Engineer: The target is a bacterial fermentative D-lactate dehydrogenase, possibly just one domain, and the binder is a nanobody.

Target sequence: MRITLFSSKTYDRDSFLAANRPHGFELHFLEARLDPDTATLAAGAEVVCPFVNDVLSAPVLEKLAAGGTRLIALRSAGYNHVDLACAQRLGLPVVRVPAYSPHAVAEHTVALILGKGDRFIFRTSS

Starting nanobody: QVQLVESGGGLVQVGGSLRLSCVVSGSDISNYALGWYRQAPGKRREMVADIYSDGSTDYAGSVKGRFTISRDNAKKTSYLQMNNVKPEDTGVYYCRLVRRRSYWGQGTQVTVSS

The predicted pose of the binder on its target:
């Protein structure tokens, strides 16, 4: 299981490494922003964790889906940067947590992966 | 049910040209990415070209400048124009539609001969 973070900072790296220790998922930390040019760097990652300045337009989401992404876990409370209609068409669940809790984002992402992810993949957000 | 049917494969001489087509039934394509992949005997399937809903494209380095992917959303069709073909282009070519899952065609054989 691979998790790729875009716009990653030192506190993201520290928090995700700590939360991941009992689980041993493959973590990739990219300082680059997510945009149409960088989206292919997530190829092979089932989980992508963007931040507030990352671009999740339709072509970005299409590239993520083609590369095997099945979950988008926002490291932000806001989601205005996400084309939610496109995510729904592609069956890409989008989850969010407050920006002040990078440890909670890491723990929540890992919990979704550990076998509860199948239930979230089939749930539609209302 | 979604089905993808490739056509246009066959024998082509080195340096020649060939156009592959993929007709999609059971789905709209206008909001989704389409792709062409290929597999040579004993090799893993590899990306050749992708085209996204906004018309932007990506190519494998080995085909860039020689191959062109296009789409006709009204005809639910993807095309791969193969120019200046080389022996390493030999393989089975598959089209892909990326929705909630990937849908694949059965493939069309391309054989490049001297």
């Amino acid at each position: 299981m691979r998790i790729t973070l875009f716009s990653s900072k030192t506190y993201d790296r520290d928090s995700f490494l700590a939360a991941n220790r009992p689980h041993g998922f493959e973590l990739h930390f990219l300082e680059a922003r997510l945009d149409p040019d960088t989206a292919t760097l997530a190829a092979g990652a089932e989980v992508v964790c963007p931040f507030v300045n990352d671009v999740l337009s339709a072509p970005v989401l299409e590239k993520l889906a083609a590369g095997g992404t099945r979950l988008i876990a926002l490291r932000s409370a806001g989601y205005n940067h996400v084309d939610l209609a496109c995510a729904q068409r592609l069956g890409l669940p989008v989850v969010r947590v407050p920006a002040y809790s990078p440890h909670a984002v890491a723990e929540h992402t890992v919990a979704l992966i550990l076998g509860k992810g199948d239930r979230f993949i089939f749930r539609t957000s209302s | 049910q979604v089905q993808l049917v490739e056509s246009g494969g066959g024998l082509v001489q080195v340096g020649g040209s060939l156009r592959l087509s993929c007709v999609v039934s059971g789905s709209d394509i206008s909001n989704y990415a389409l792709g062409w992949y290929r597999q040579a005997p004993g090799k893993r399937r590899e990306m050749v070209a992708d085209i996204y809903s906004d018309g932007s494209t990506d190519y494998a380095g080995s085909v860039k400048g020689r191959f062109t992917i296009s789409r006709d959303n009204a005809k639910k069709t993807s095309y791969l124009q193969m120019n200046n073909v080389k022996p390493e282009d030999t393989g089975v070519y598959y089209c892909r539609l990326v929705r909630r899952r990937s849908y694949w065609g059965q493939g069309t054989q391309v054989t490049v001969s001297s």

Where is the site?

Analyst: It spans the target's helical stretches Pro59 to Ala66 and Arg89 to Leu90, plus adjoining loops. Numbering is sequential along each chain, without an antibody scheme. All structures and outcomes here come from a prediction model, and real binding may differ.

Engineer: What does p.Ala33Ile do in the nanobody's CDR1?

Analyst: Computed binding goes down sharply. Ala33 only grazes target Glu62, and isoleucine leaves no reliable pose, perhaps because its branched side chain lacks room.

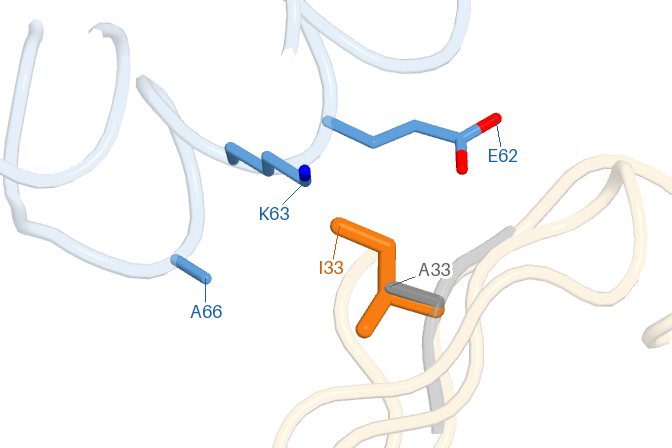
The p.Ala33Ile variant overlaid on the parent's pose near target Glu62, Lys63 and Ala66, with the old side chain gray, the new orange and target residues blue. These views use one predicted model apiece and draw its polar contacts as dashes; the discussion ignores those that don't recur across predictions.

Engineer: And p.Asp58Thr, in CDR2?

Analyst: Predicted binding is improved, making this the parent. Both residues merely brush target Thr40 and Lys63, so the contacts don't explain the gain.

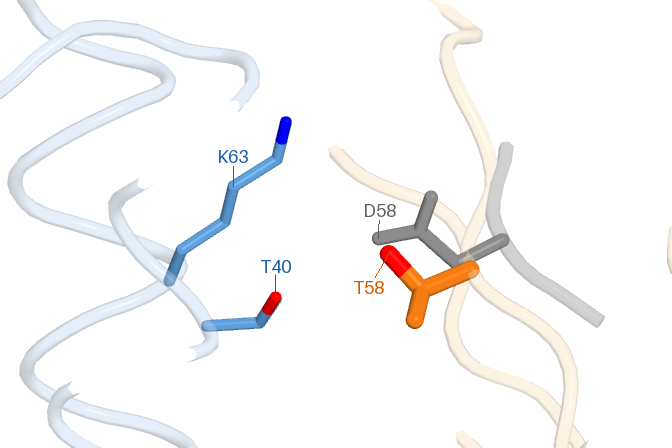
The p.Asp58Thr mutation beside target Thr40 and Lys63.

Engineer: What about p.Val98Ile/p.Arg101Asp in CDR3?

Analyst: Predicted affinity is higher, and both mutations are carried forward. Ile98, like valine, rests against target Ala65 and Ala66. Arg101 has no stable partner, whereas Asp101 forms a salt bridge with target Arg70.

Elsewhere, the binder's Asn31 backbone gains a hydrogen bond to target Arg89, its Arg96 gains one to the backbone of target Ala65, and its Arg99 meets target Leu90, while its Asp54 leaves target Pro59. The charge pairing plausibly helps, but neither mutation is isolated.

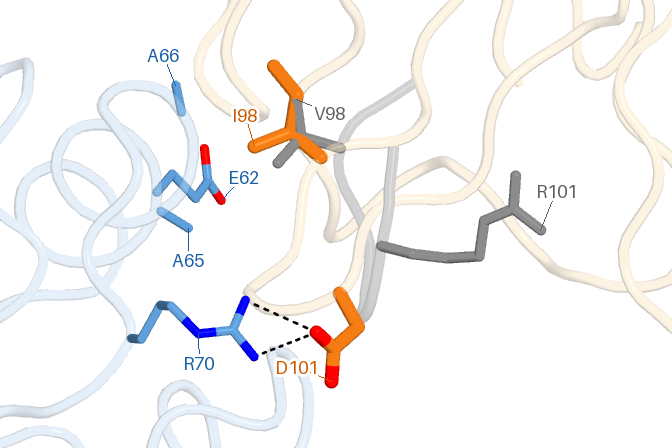
The p.Val98Ile/p.Arg101Asp variant with target Ala65, Ala66 and Arg70.

Engineer: How does p.Asn31Ser fare in CDR1?

Analyst: It underperforms in silico. Serine still lies against target Arg89, but the backbone hydrogen bond disappears, as does the binder's Asp101 salt bridge. That suggests a small shift spreading across the interface.

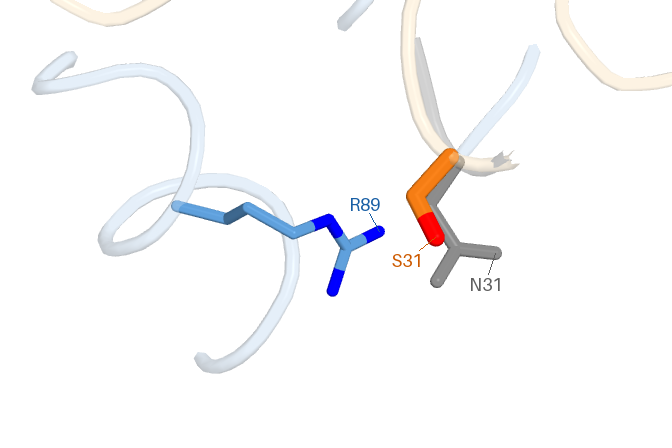
The p.Asn31Ser mutation beside target Arg89.

Engineer: And p.Asn31Ser/p.Ser53Lys?

Analyst: Predicted binding is greatly reduced, with no dependable placement. In the parent, CDR2's Ser53 hydrogen-bonds to target Glu62 through both backbone and side chain. The drop exceeds that of p.Asn31Ser alone, which implicates the lysine.

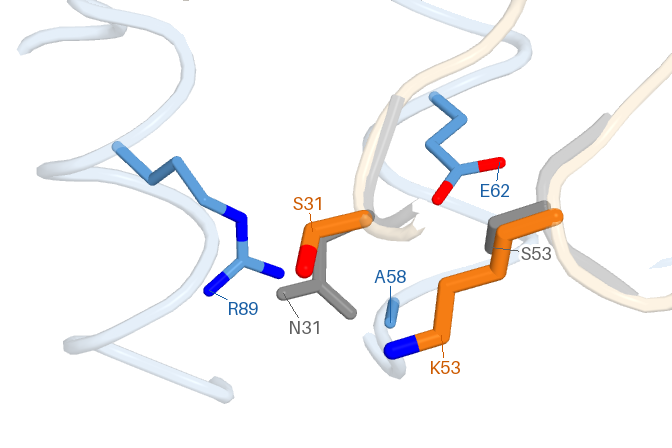
The p.Asn31Ser/p.Ser53Lys variant overlaid on the parent's pose near target Glu62 and Arg89.

Engineer: What happens with p.Tyr52Gln/p.Arg99Trp?

Analyst: Predicted affinity is much lower, and the pose becomes uncertain. The parent's Tyr52 lies across target Glu62 and Lys63, and its Arg99 against target Leu90. Losing the flat tyrosine ring or adding a rigid indole could each be responsible.

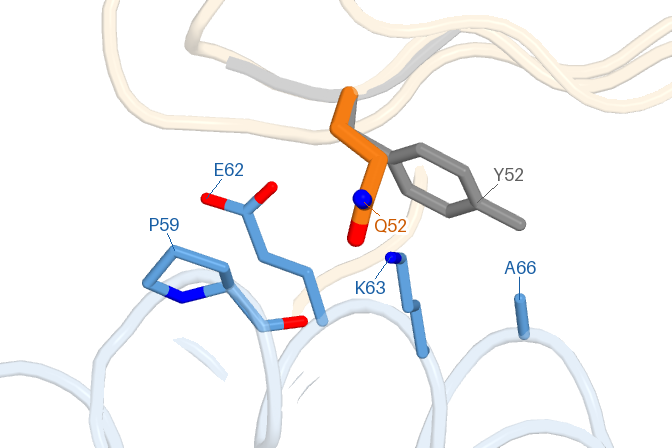
The p.Tyr52Gln mutation overlaid on the parent's pose near target Pro59, Glu62, Lys63 and Ala66.

Engineer: How about p.Ile98Phe?

Analyst: It is computed to be strongly unfavorable, with no convincing complex. Valine and isoleucine both fit against target Ala65 and Ala66. Small alanines let a side chain approach the helix closely, and an aromatic ring probably overfills that space.

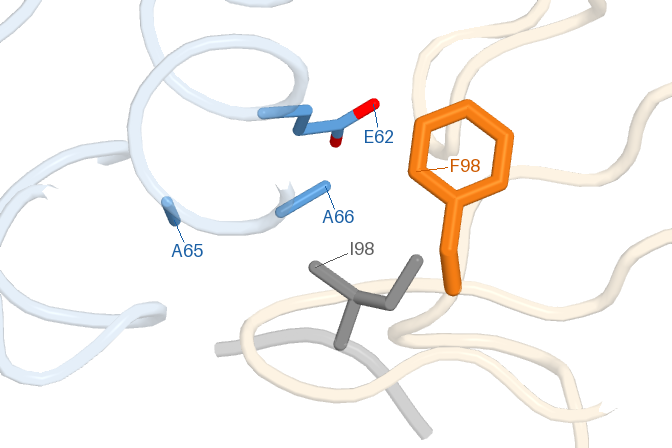
The p.Ile98Phe mutation near target Glu62, Ala65 and Ala66.

Engineer: And p.Ile98Trp/p.Arg99Ala?

Analyst: Computed binding goes far down, and docking is unreliable. Tryptophan brings a still larger ring to the target's alanine pair, while Ala99 may fall short of target Leu90. Crowding fits the phenylalanine result, though either mutation could contribute.

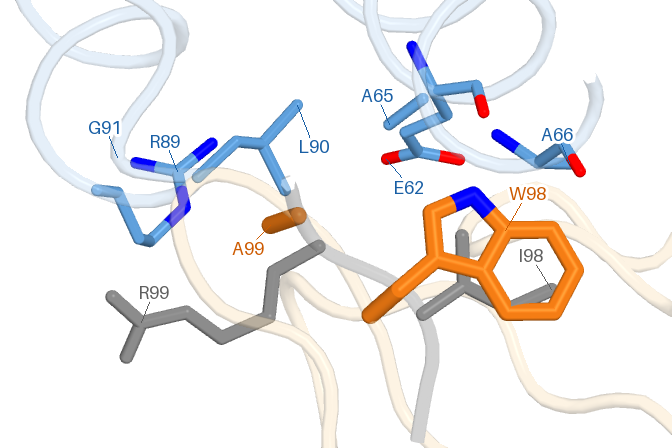
The p.Ile98Trp/p.Arg99Ala variant overlaid on the parent's pose near target Ala65, Ala66 and Leu90.

Engineer: What does p.Asn31Gln/p.Ala33Asn give?

Analyst: Much lower predicted affinity, without a trustworthy pose. The parent's Asn31 engages target Arg89, and its Ala33 now sits against target Glu62. Asn33 may crowd that spot, as suspected for isoleucine, but glutamine's share is unknown.

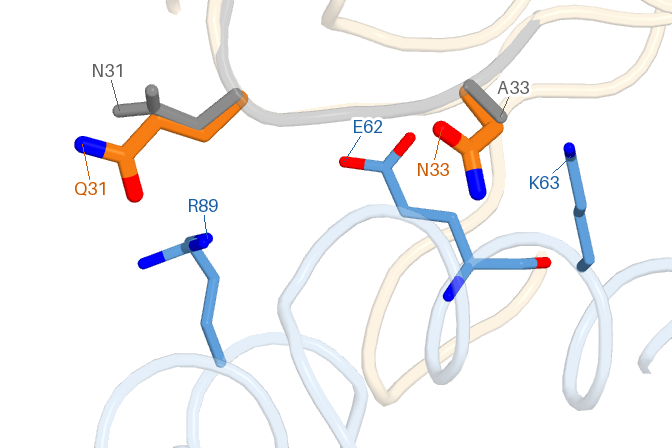
The p.Asn31Gln/p.Ala33Asn variant overlaid on the parent's pose near target Glu62 and Arg89.

Engineer: What about p.Ser53Lys alone?

Analyst: It underperforms badly in silico, losing any well-defined pose. Lysine complements target Glu62 in charge, but serine's short hydroxyl and backbone hold that carboxylate at close range. A long side chain probably cannot reproduce this geometry.

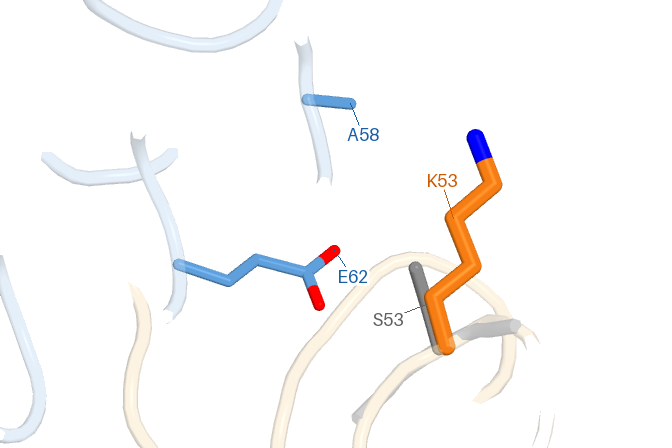
The p.Ser53Lys variant overlaid on the parent's pose near target Ala58 and Glu62.

Engineer: And p.Ala33Gly/p.Asp50Asn?

Analyst: Computed binding goes up, so this becomes the parent. Gly33 touches target Glu62 more lightly than alanine, CDR2's position 50 still only skims target Ala66, and the binder's Asp54 regains target Pro59. Less bulk, or less negative charge near the target's glutamate, might help, but the two cannot be separated.

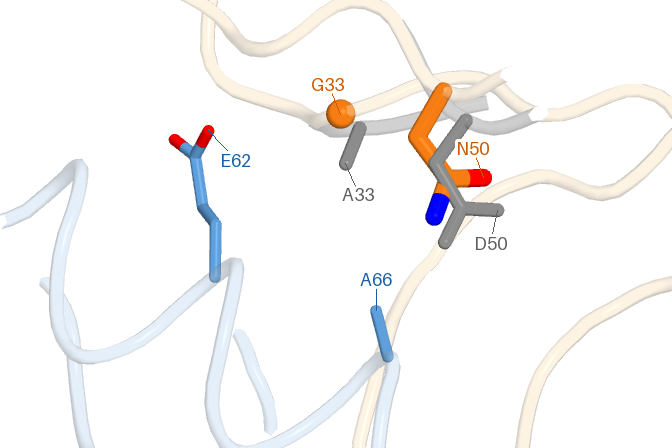
The p.Ala33Gly/p.Asp50Asn variant with target Glu62 and Ala66.

Engineer: How does p.Tyr52His/p.Arg100Leu do?

Analyst: Predicted binding is severely reduced, with no settled pose. The parent's Arg100 lies along target Arg70, Gly91 and Leu92. Despite the like charges, it hydrogen-bonds to that arginine's backbone, and its own backbone bonds to that of target Leu90. Leucine has no side-chain donor, and histidine shrinks the ring covering target Glu62 and Lys63. Either could matter.

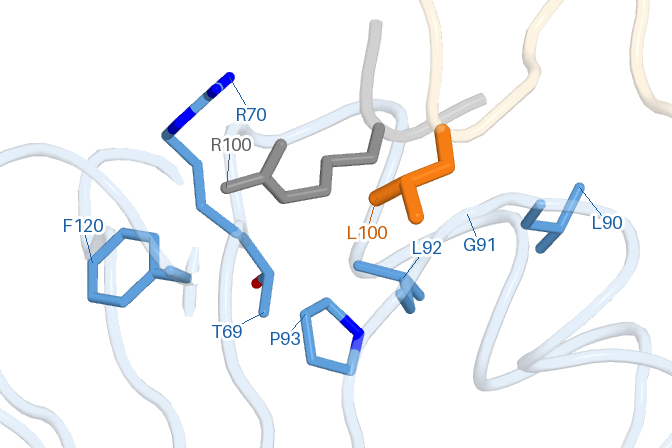
The p.Arg100Leu mutation overlaid on the parent's pose near target Arg70, Leu90, Gly91 and Leu92.

Engineer: And p.Arg100Gln/p.Asp101Tyr?

Analyst: The pair is computed to be highly unfavorable, and placement is doubtful. Both parent residues engage target Arg70. Glutamine shortens the reach toward its backbone and tyrosine cannot form the salt bridge, so that anchor probably weakens.

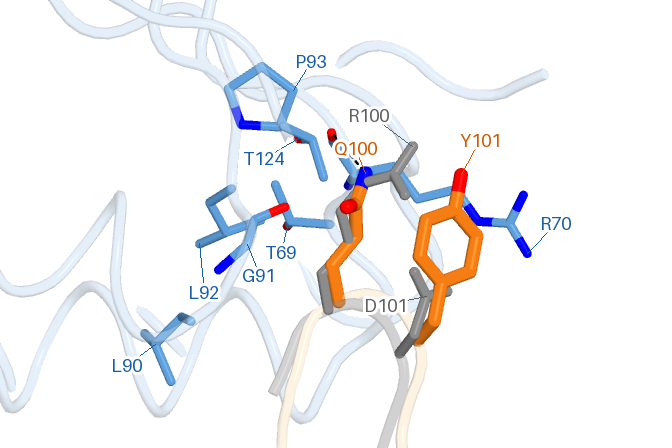
The p.Arg100Gln/p.Asp101Tyr variant near target Arg70, Leu90, Gly91 and Leu92.

Engineer: What about p.Gly33Tyr/p.Tyr52Ala?

Analyst: Predicted affinity is far lower, and no credible pose emerges. Both positions face target Glu62, yet a ring at 33 apparently cannot replace the one at 52. Crowding, lost packing or both may be involved.

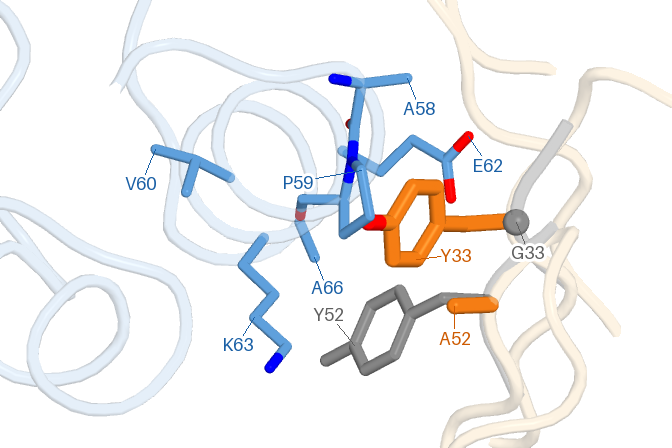
The p.Gly33Tyr/p.Tyr52Ala variant overlaid on the parent's pose near target Glu62 and Lys63.

Engineer: How does p.Arg96Phe fare in CDR3?

Analyst: Computed binding goes down steeply, leaving the complex ill-defined. Arg96 lies against target Ala66 and hydrogen-bonds to the backbone of target Ala65 and Ala66. Phenylalanine cannot donate those bonds, which likely explains the loss.

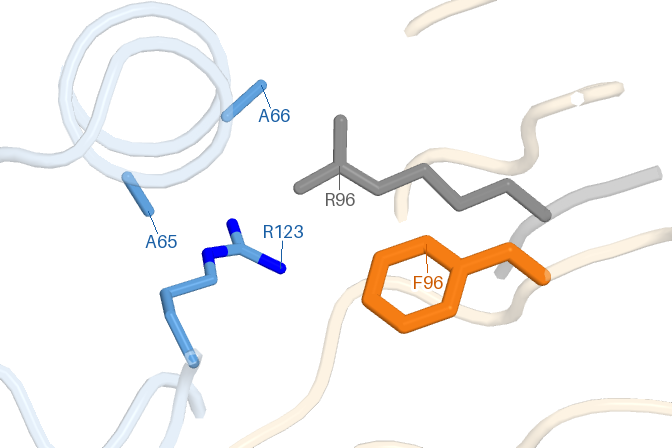
The p.Arg96Phe mutation near target Ala65 and Ala66.

Engineer: And p.Asn31Arg?

Analyst: Predicted binding is essentially unchanged, so the parent stays. Arginine keeps the packing and backbone hydrogen bond with target Arg89, despite their like charges. Given the serine result, preserving that bond seems to matter more than charge.

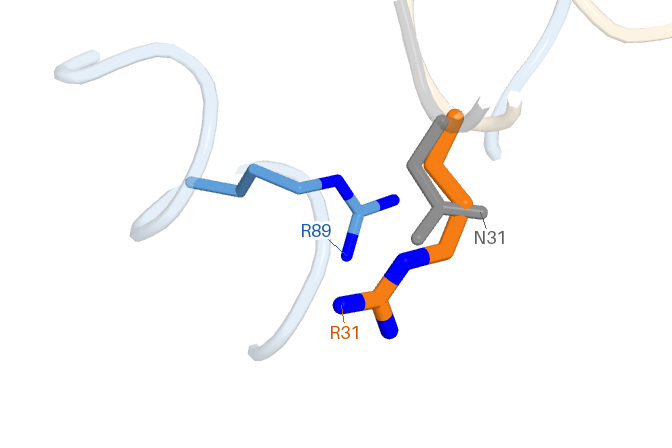
The p.Asn31Arg mutation beside target Arg89.

Engineer: What does p.Tyr32Arg/p.Tyr52Asn do?

Analyst: It underperforms in silico and docks differently. The parent's Tyr32 covers target Arg89 and Leu90, and its Tyr52 covers target Glu62 and Lys63. In the new pose, Arg32 just grazes target Glu31, while Asn52 rests on that glutamate and hydrogen-bonds to the backbone of target Phe29 and Glu31. The rings probably help hold the original site, though neither is tested alone.

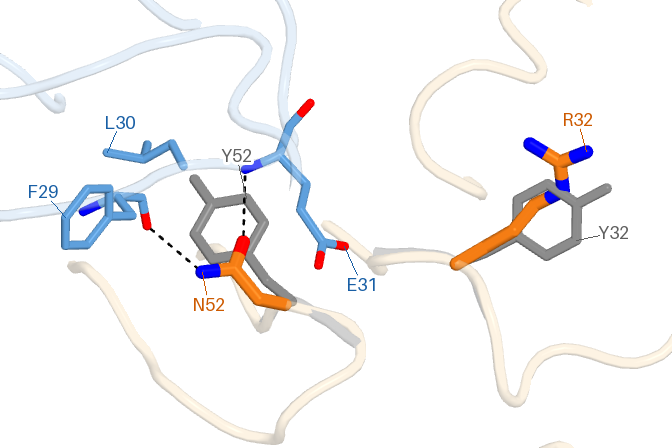
The p.Tyr32Arg/p.Tyr52Asn variant near target Phe29, Leu30 and Glu31, with the parent overlaid on the new pose.

Engineer: Which design is best overall?

Analyst: The one carrying p.Ala33Gly/p.Asp50Asn/p.Asp58Thr/p.Val98Ile/p.Arg101Asp. Its predicted binding is greatly improved over the start, and its modelled interface is confident.

Final nanobody: QVQLVESGGGLVQVGGSLRLSCVVSGSDISNYGLGWYRQAPGKRREMVANIYSDGSTTYAGSVKGRFTISRDNAKKTSYLQMNNVKPEDTGVYYCRLIRRDSYWGQGTQVTVSS

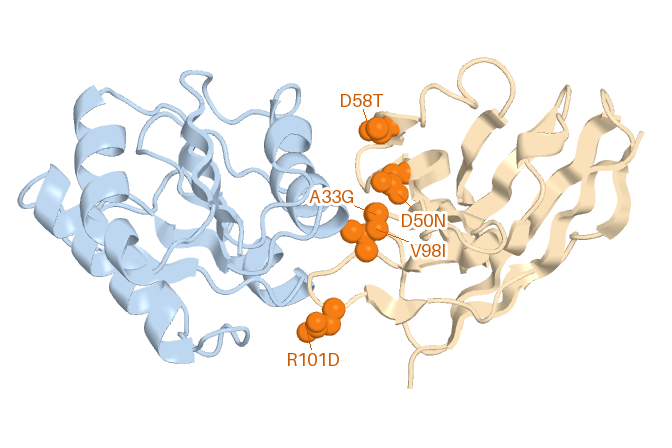
The whole final complex, with the target pale blue, the binder pale orange and side chains that differ from the start as orange spheres.

Engineer: So what does this target want from a binder?

Analyst: Around target Glu62, the predictions favor a short hydrogen-bonding side chain at binder position 53, a tiny residue at 33 and tyrosine at 52. Against target Ala65 and Ala66, they favor arginine at 96 to bond with the backbone, and a compact aliphatic residue at 98.

Target Arg89 and Leu90 are met by binder Tyr32, Arg99, and asparagine or arginine at 31, while target Arg70 pairs with binder Arg100 and Asp101. Peripheral Asn50 and Thr58 accompany computed gains without a clear contact explanation. Support for positions 32, 50, 52 and 99 to 101 comes only from combined mutations.

The predictions argue against bulk at 33, serine at 31, lysine at 53, aromatic rings at 96 or 98, and removing both interface tyrosines.